A binder for this site on the bacterial UPF0102 protein FXF47_03565 had to contend with a mixed surface, where aromatic and aliphatic side chains lay among charged ones on a helix and its neighbouring loops and strands. Burying the nonpolar groups could pay, but burying a charge without a partner could be costly. The structures and outcomes described here were all predicted computationally, and none was tested experimentally.

Target sequence, possibly one domain of the protein: MKNNQDKGSAGEKKALEYLKKNDYKIIDTNFNSKFGEIDIIAEKGENLVFVEVKYRKGNSYGSPLEAITRKKQRTIIKVSRYYLLLNGEKYLKYYIRYDVIGIKGNNLEHIKGAFYE

Starting minibinder, 81 residues: MSEEEVKEILKIAKKYGMKDDNDAIKKFLEKRGIDVDKKVEELFDRTGGIFSLEEAMEVLEPFMPLRKMVRKVKEEEERRR

The predicted pose of the binder on its target:
């Protein structure tokens, strides 16, 4: 149980460092609501980006997109809509994007626009 | 009267250590019998999570004016400094 939270935090930290190095502005982390949770909310240019971070174990390198169920995708979209309802005036002219960052050992893969509404 | 509502919202934010004004506004409205998150849940259930701006504005009608006023007051406070 403790290891799951520690590994999630470690994966999130690597994702945050990557995003900052790639000129993303971090808006929020671990955004919680009654509808679910979003790992990272970031912006770059006119994009508001909702990021799911997946930490993968094992020797095989699969696509991080395959680790995200349709149910999880719908949850992330629902929570992003909630976020926008409460903060939308700031982001009226932004494009909404859903990304996945997969971390397997020292390897990081960033899939931009991994899913959509 | 609207200024008194904003003062109460800002007091709630300080009392509960809320960094996000939206949380304070929701708490303020909850004390007045308005559950913003329940209204949003009803919108999501009705629409499947895909809705127009007009639908959003109708659901958030008690929330959006307060959010706008809180932002205005904070901008005025920054201007005085």
């Amino acid at each position: 149980m403790k290891n799951n939270q520690d590994k999630g935090s470690a994966g999130e930290k690597k994702a945050l460092e990557y995003l900052k190095k790639n000129d993303y502005k971090i808006i929020d982390t671990n955004f919680n609501s009654k509808f679910g949770e979003i790992d990272i909310i970031a912006e770059k240019g006119e994009n508001l980006v909702f990021v799911e971070v997946k930490y993968r174990k094992g020797n095989s390198y699969g696509s991080p997109l395959e680790a995200i169920t349709r149910k999880k995708q719908r949850t992330i979209i629902k929570v992003s809509r909630y976020y926008l309802l409460l903060n939308g005036e700031k982001y009226l002219k932004y494009y909404i994007r859903y990304d996945v960052i997969g971390i397997k050992g020292n390897n990081l893969e960033h899939i931009k626009g991994a899913f959509y509404e | 009267m609207s200024e008194e509502e904003v003062k109460e919202i800002l007091k709630i934010a300080k009392k509960y250590g809320m960094k996000d004004d939206n949380d304070a506004i929701k708490k303020f409205l909850e004390k007045r019998g308005i559950d913003v998150d329940k209204k949003v849940e009803e919108l999501f259930d009705r629409t499947g999570g895909i809705f127009s701006l007009e639908e959003a504005m109708e659901v958030l009608e008690p929330f959006m004016p307060l959010r706008k006023m809180v932002r205005k007051v904070k901008e005025e406070e920054e201007r005085r400094r």

Each candidate was made from, and compared with, the current lead, initially the starting design. All replacements were in the binder.

## Candidate 1

Together, p.Asn22His, p.Val36Leu, p.Glu41Arg and p.Phe63Asp were predicted to impair binding severely. Binder Asn22 had hydrogen-bonded to target Asn87 and, like Phe63, rested against target Leu86, which Val36 only grazed. Binder Glu41 had formed a salt bridge with target Lys34. The charge reversal and the aspartate beside a leucine were both plausible liabilities, but no reliable binding arrangement emerged and their effects could not be separated.

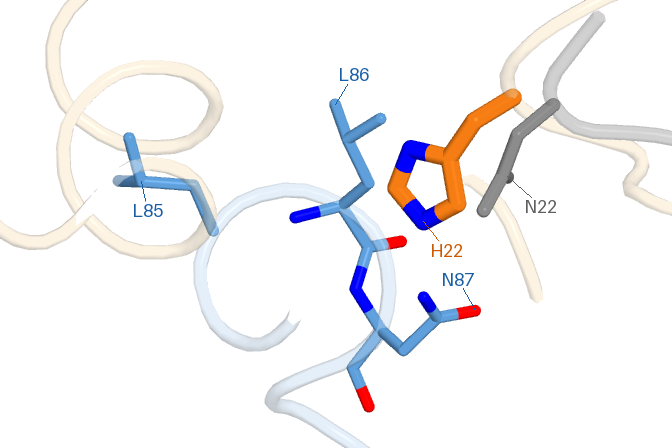
The p.Asn22His replacement overlaid on the lead's pose near target Leu85, Leu86 and Asn87, with the old side chain gray, the new one orange and target residues blue. Dashes in these pictures mark polar contacts in a single prediction; a bond that most other predictions lack is treated as absent in the text.

## Candidate 2

On its own, p.Phe63His was expected to reduce affinity sharply. Phe63, in the binder's fourth helix, had lain against target Leu86, and the variant could not be docked with confidence. Histidine kept a flat ring but was smaller and more polar, probably making it a poor cover for leucine.

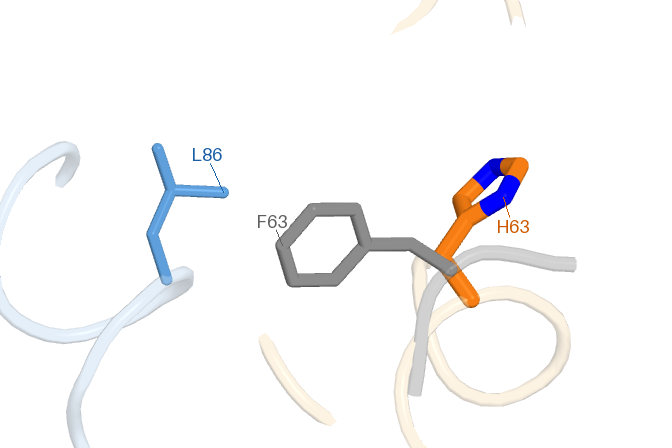
The p.Phe63His replacement overlaid on the lead's pose beside target Leu86.

## Candidate 3

The replacement p.Phe44Asp was predicted to be highly damaging. From the binder's third helix, Phe44 had nestled among target Phe35, Lys78, Arg81, Tyr82 and Leu85. No dependable complex was obtained with aspartate. Despite the positive charges nearby, this pocket appeared to need a large nonpolar group against its rings and side-chain carbons.

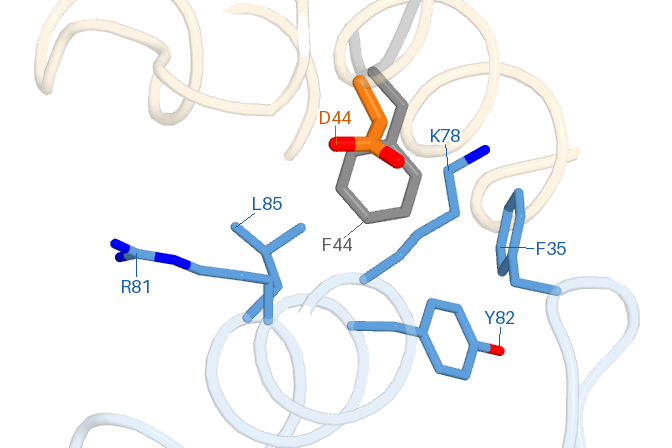
The p.Phe44Asp replacement overlaid on the lead's pose among target Phe35, Lys78, Arg81, Tyr82 and Leu85.

## Candidate 4

With p.Arg71Glu, binding was predicted to improve, and this candidate became the current lead. Arg71, in the binder's fourth helix, had formed a salt bridge with target Glu89 but also sat near the like charge of Lys90. Glu71 made no lasting contact, and the hydrogen bond from binder Asn22 to target Asn87 disappeared too. Relief of the repulsion may have outweighed these losses.

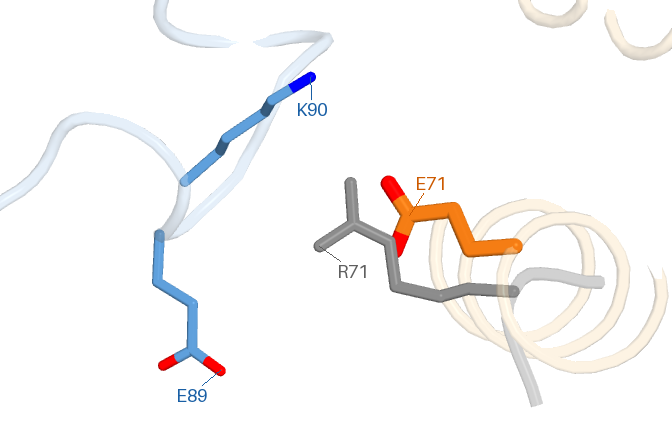
The p.Arg71Glu replacement with target Glu89 and Lys90.

## Candidate 5

Combining p.Glu41Thr, p.Phe44Thr, p.Leu60Tyr and p.Phe63Tyr was predicted to diminish binding greatly. The binder's placement became uncertain. Threonine could reproduce neither the Glu41 salt bridge to target Lys34 nor the bulk of Phe44, while the tyrosines added hydroxyls where Leu60 and Phe63 had met target Leu85 and Leu86. Any of these could have contributed.

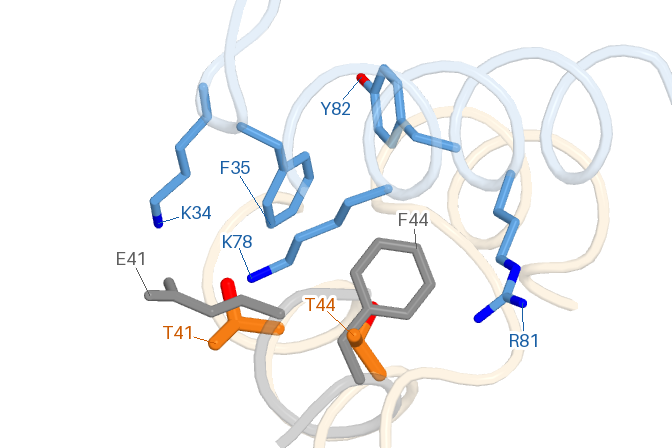
The p.Phe44Thr and p.Glu41Thr replacements overlaid on the lead's pose near target Lys34, Phe35, Lys78, Arg81 and Tyr82.

## Candidate 6

The pair p.Asp20Ser and p.Asn22Asp was expected to reduce affinity substantially. Asp20, in a binder loop, had been near the like charge of target Asp28, and Asn22, in the second helix, had only brushed target Leu86 and Asn87. The variant had no convincing bound position. A new charge beside Leu86 or a disturbed loop might have been responsible, though such light contacts explained little.

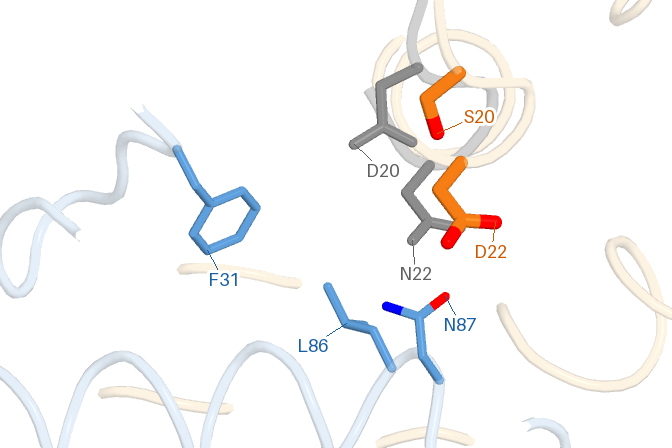
The p.Asn22Asp and p.Asp20Ser replacements with target Phe31, Leu86 and Asn87.

## Candidate 7

Introducing p.Gly49Leu with p.Pro62Val was predicted to boost binding, and both were carried forward. In a binder loop, Leu49 kept the glycine's backbone hydrogen bond to target Arg81 and added packing against Lys78, whose long carbon chain offered a nonpolar surface. Binder Asp20 also ceased to approach target Asp28. Position 62 had no stable contact before or after, although valine might have regularized the fourth helix. Neither replacement was tested alone.

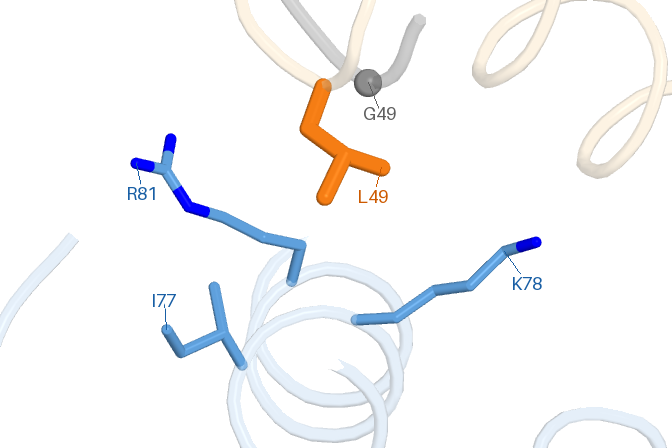
The p.Gly49Leu replacement with target Ile77, Lys78 and Arg81.

## Candidate 8

The set p.Val6Ala, p.Lys31Glu, p.Glu58Lys and p.Met64Leu was expected to enhance affinity and became the current lead. Only position 64, in the fourth helix, touched the target: methionine had skimmed Leu85, Leu86 and Gly88, whereas leucine settled against Gly88. Binder Asn22 and Phe44 regained packing on target Leu86 and Leu85, respectively, although binder Asp20 again neared target Asp28. A closer overall fit was plausible, but no single replacement could be credited.

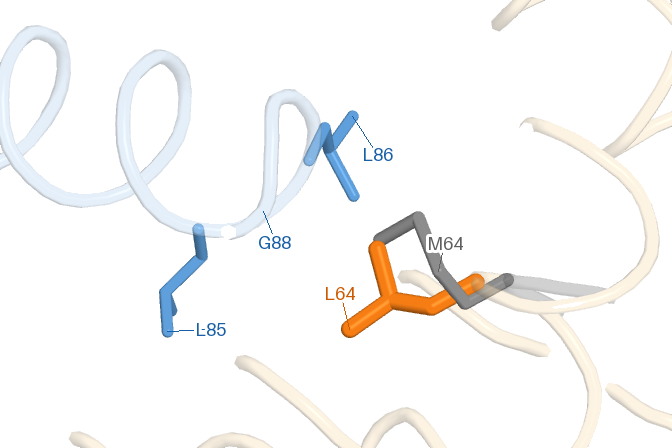
The p.Met64Leu replacement with target Leu85, Leu86 and Gly88.

## Candidate 9

Retested in this background, p.Phe63His was again predicted to impair binding severely. Phe63 had still covered target Leu86, and histidine again left the complex poorly defined. The intervening replacements had apparently not relaxed the need for a nonpolar partner there.

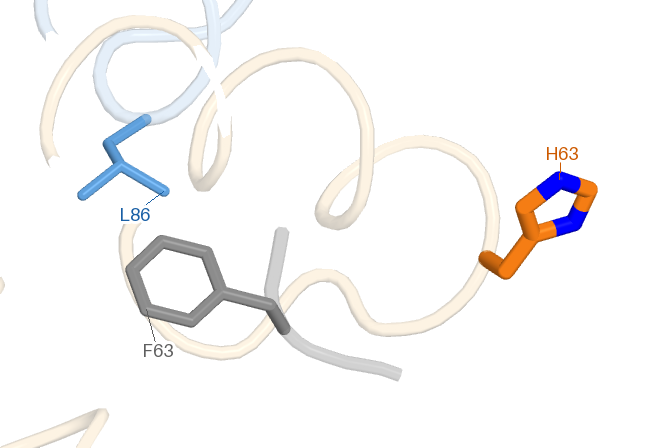
The p.Phe63His replacement superposed on the lead's pose next to target Leu86.

## Candidate 10

A large reduction in affinity was expected from p.Glu61Pro with p.Lys68Arg. Neither original residue had consistently touched the target, so contacts did not explain why no credible complex formed. Proline lacks a backbone hydrogen-bond donor and may have distorted the fourth helix, which carried binder Leu60, Phe63 and Leu64.

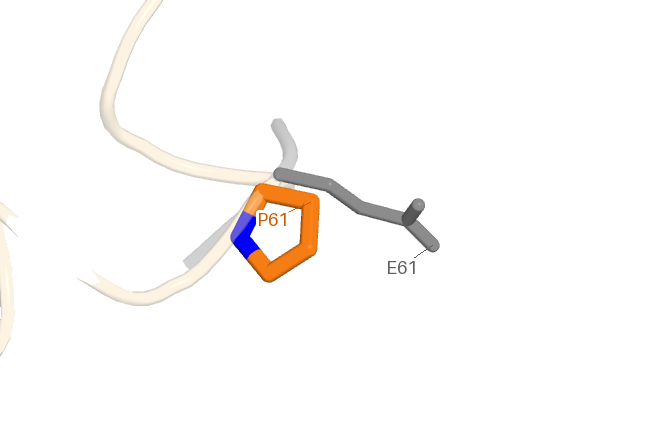
The p.Glu61Pro replacement overlaid on the lead's pose, with no target residue close enough to draw.

## Candidate 11

Jointly, p.Lys19Arg, p.Asp20Glu, p.Phe63Asp and p.Leu64Tyr were predicted to be very damaging. The bound orientation could not be established. The first two conserved charge in a binder loop where Lys19 had no steady partner and Asp20 lay near target Asp28. The others put a carboxylate at the position facing target Leu86 and a bulky ring at the one facing Gly88. Losing Phe63 was a likely contributor, given the histidine results.

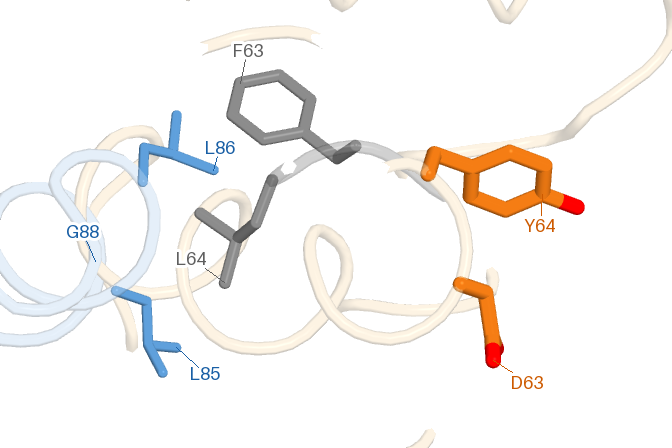
The p.Leu64Tyr and p.Phe63Asp replacements overlaid on the lead's pose near target Leu85, Leu86 and Gly88.

## Candidate 12

Pairing p.Phe51Tyr with p.Leu60Glu was predicted to diminish binding markedly. A bound arrangement persisted, in which binder loop residue Tyr51 kept the contact with target Leu85 and added one with Arg81. Binder Leu60 had covered target Leu85 and Leu86, but Glu60 reached only Leu85. Pressing a carboxylate against leucine seemed the likelier cost, although the tyrosine hydroxyl could not be excluded.

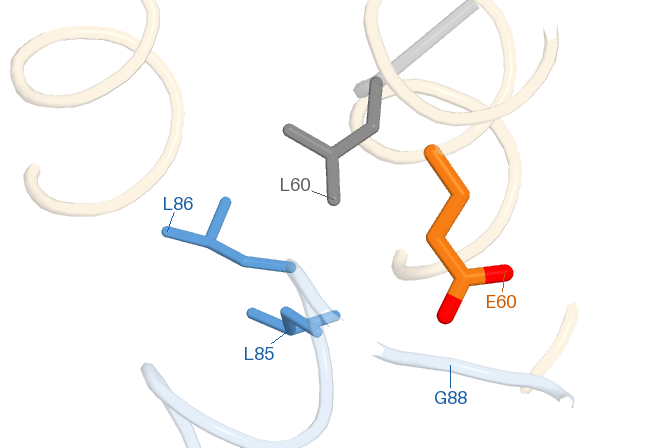
The p.Leu60Glu replacement with target Leu85, Leu86 and Gly88.

## Candidate 13

For p.Glu3Lys with p.Phe63His, affinity was expected to fall steeply. Glu3, in the binder's first helix, had made no persistent target contact, whereas Phe63 had covered target Leu86. No trustworthy pose resulted, as with histidine alone, and the distant charge reversal offered no evident rescue.

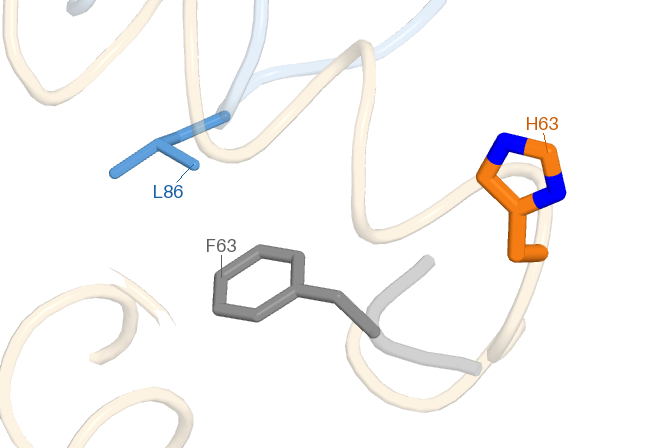
The p.Phe63His replacement overlaid on the lead's pose at target Leu86.

## Candidate 14

The single replacement p.Lys19Met was predicted to impair binding greatly. Lys19, in a binder loop, had no stable partner on the target, yet the variant could not be placed reliably. Contacts did not account for this. The positive charge might have supported the loop or offset nearby acidic groups.

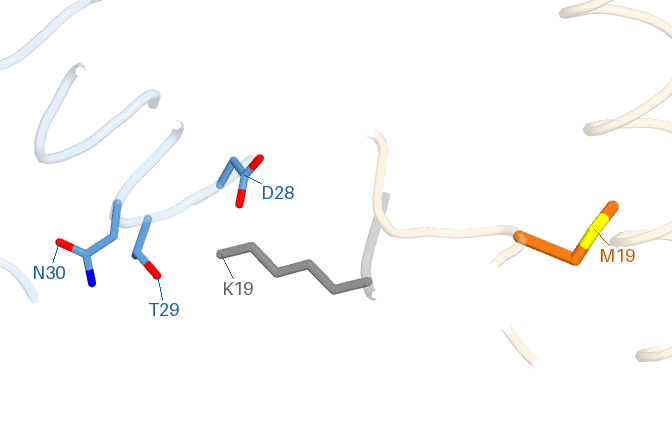
The p.Lys19Met replacement overlaid on the lead's pose near target Asp28, Thr29 and Asn30.

## Candidate 15

The replacement p.Val59Ala was predicted to be tolerated, with essentially no change in binding, and was not retained. Neither side chain at this fourth-helix position engaged the target. Binder Leu64 lost its packing against target Gly88, suggesting that this contact was dispensable.

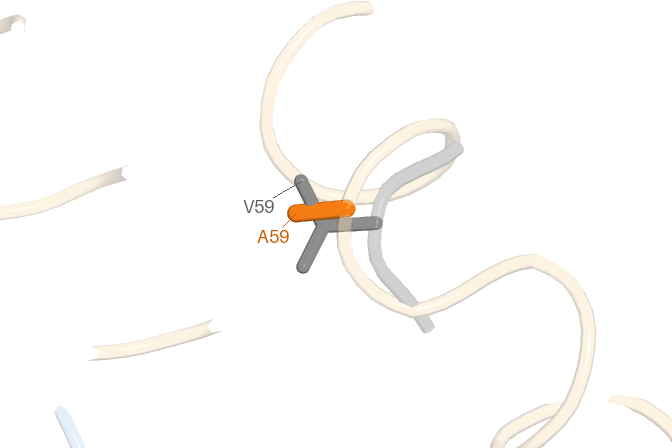
The p.Val59Ala replacement, with no target residue close enough to draw.

## Candidate 16

Predicted binding was about the same with p.Met57Glu and p.Val62Pro, so the current lead stood. Binder Met57 had scarcely reached target Glu89, and Glu57 brought a like charge near it at no evident net cost. Restored Pro62 made no steady contact. This hinted that Leu49 had mattered more than Val62 in candidate 7, although the paired change left that uncertain.

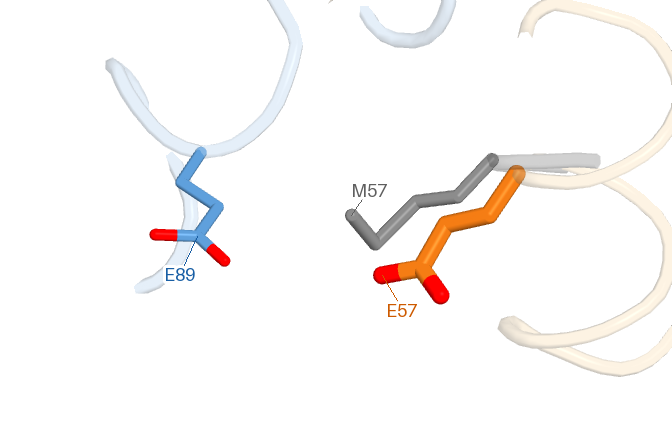
The p.Met57Glu replacement with target Glu89.

## Candidate 17

Together, p.Met18Phe and p.Lys68Arg were expected to leave affinity largely unchanged, and neither was kept. Binder loop position 18 stayed out of regular contact. Arg68 gained a salt bridge to target Glu89, perhaps too exposed to water to add much. Tolerance of arginine here pointed to proline as the probable problem in candidate 10.

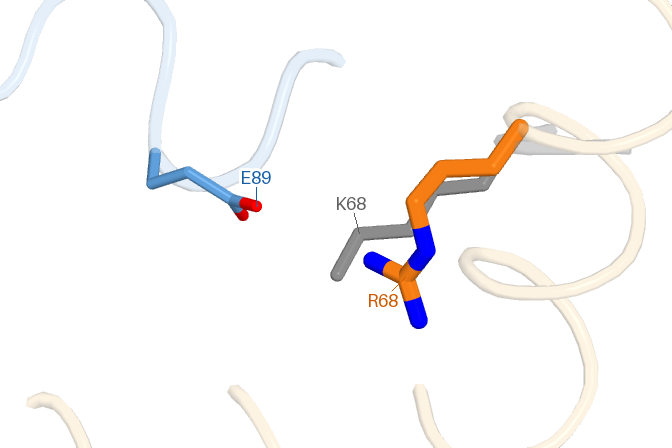
The p.Lys68Arg replacement with target Glu89.

## Candidate 18

Finally, p.Lys39Gln was predicted to be neutral and was not adopted. Although position 39 lay in the binder's third helix, neither lysine nor glutamine made sustained contact with the target, consistent with the charge being unimportant there.

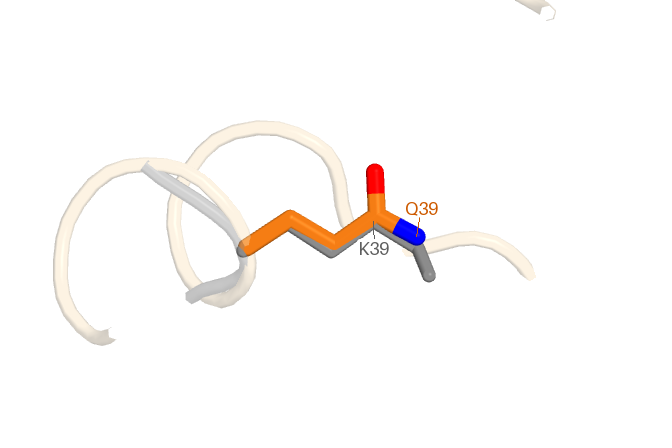
The p.Lys39Gln replacement, with no target residue close enough to draw.

## The resulting design

Candidate 8 was the best overall, with a confidently modelled interface and far better predicted binding than the starting design. It carried p.Val6Ala, p.Lys31Glu, p.Gly49Leu, p.Glu58Lys, p.Pro62Val, p.Met64Leu and p.Arg71Glu.

Final sequence: MSEEEAKEILKIAKKYGMKDDNDAIKKFLEERGIDVDKKVEELFDRTGLIFSLEEAMKVLEVFLPLRKMVEKVKEEEERRR

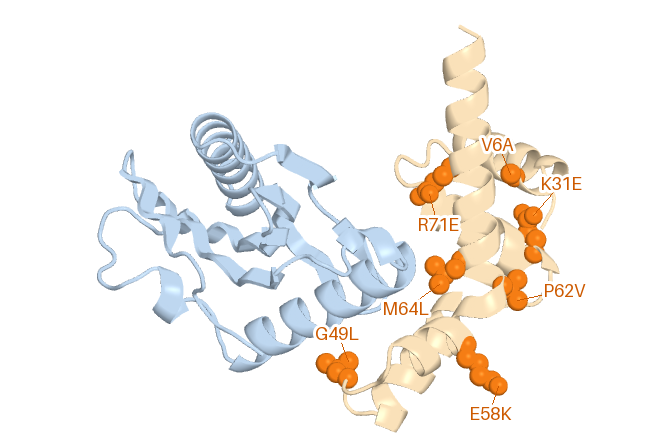
The final complex, with the target pale blue, the binder pale orange and side chains differing from the start shown as orange spheres.

The predictions favored nonpolar cover for target Phe35, Tyr82, Leu85 and Leu86. Single replacements gave the clearest support for phenylalanine at binder position 44, in the pocket by Phe35 and Tyr82, and at position 63, against Leu86. Binder Val40, Phe51 and Leu60 extended this cover, while Leu49 against target Lys78 and Leu64 against Gly88 arrived in favorable combinations.

Polar contacts bordered the patch. Binder Lys26 and Asp37 hydrogen-bonded to target Tyr82, Glu41 paired with Lys34, the backbone at position 49 bonded to Arg81, and Arg67 bonded to Asn87 and the Leu86 backbone. None was tested in isolation. The predictions also favored keeping binder Lys19 and using glutamate rather than arginine at position 71, whereas salt bridges to target Glu89 brought no evident advantage. They argued against polar or charged substitutes at binder positions 44 and 63 and, less directly, against a carboxylate at position 60 or a proline at position 61.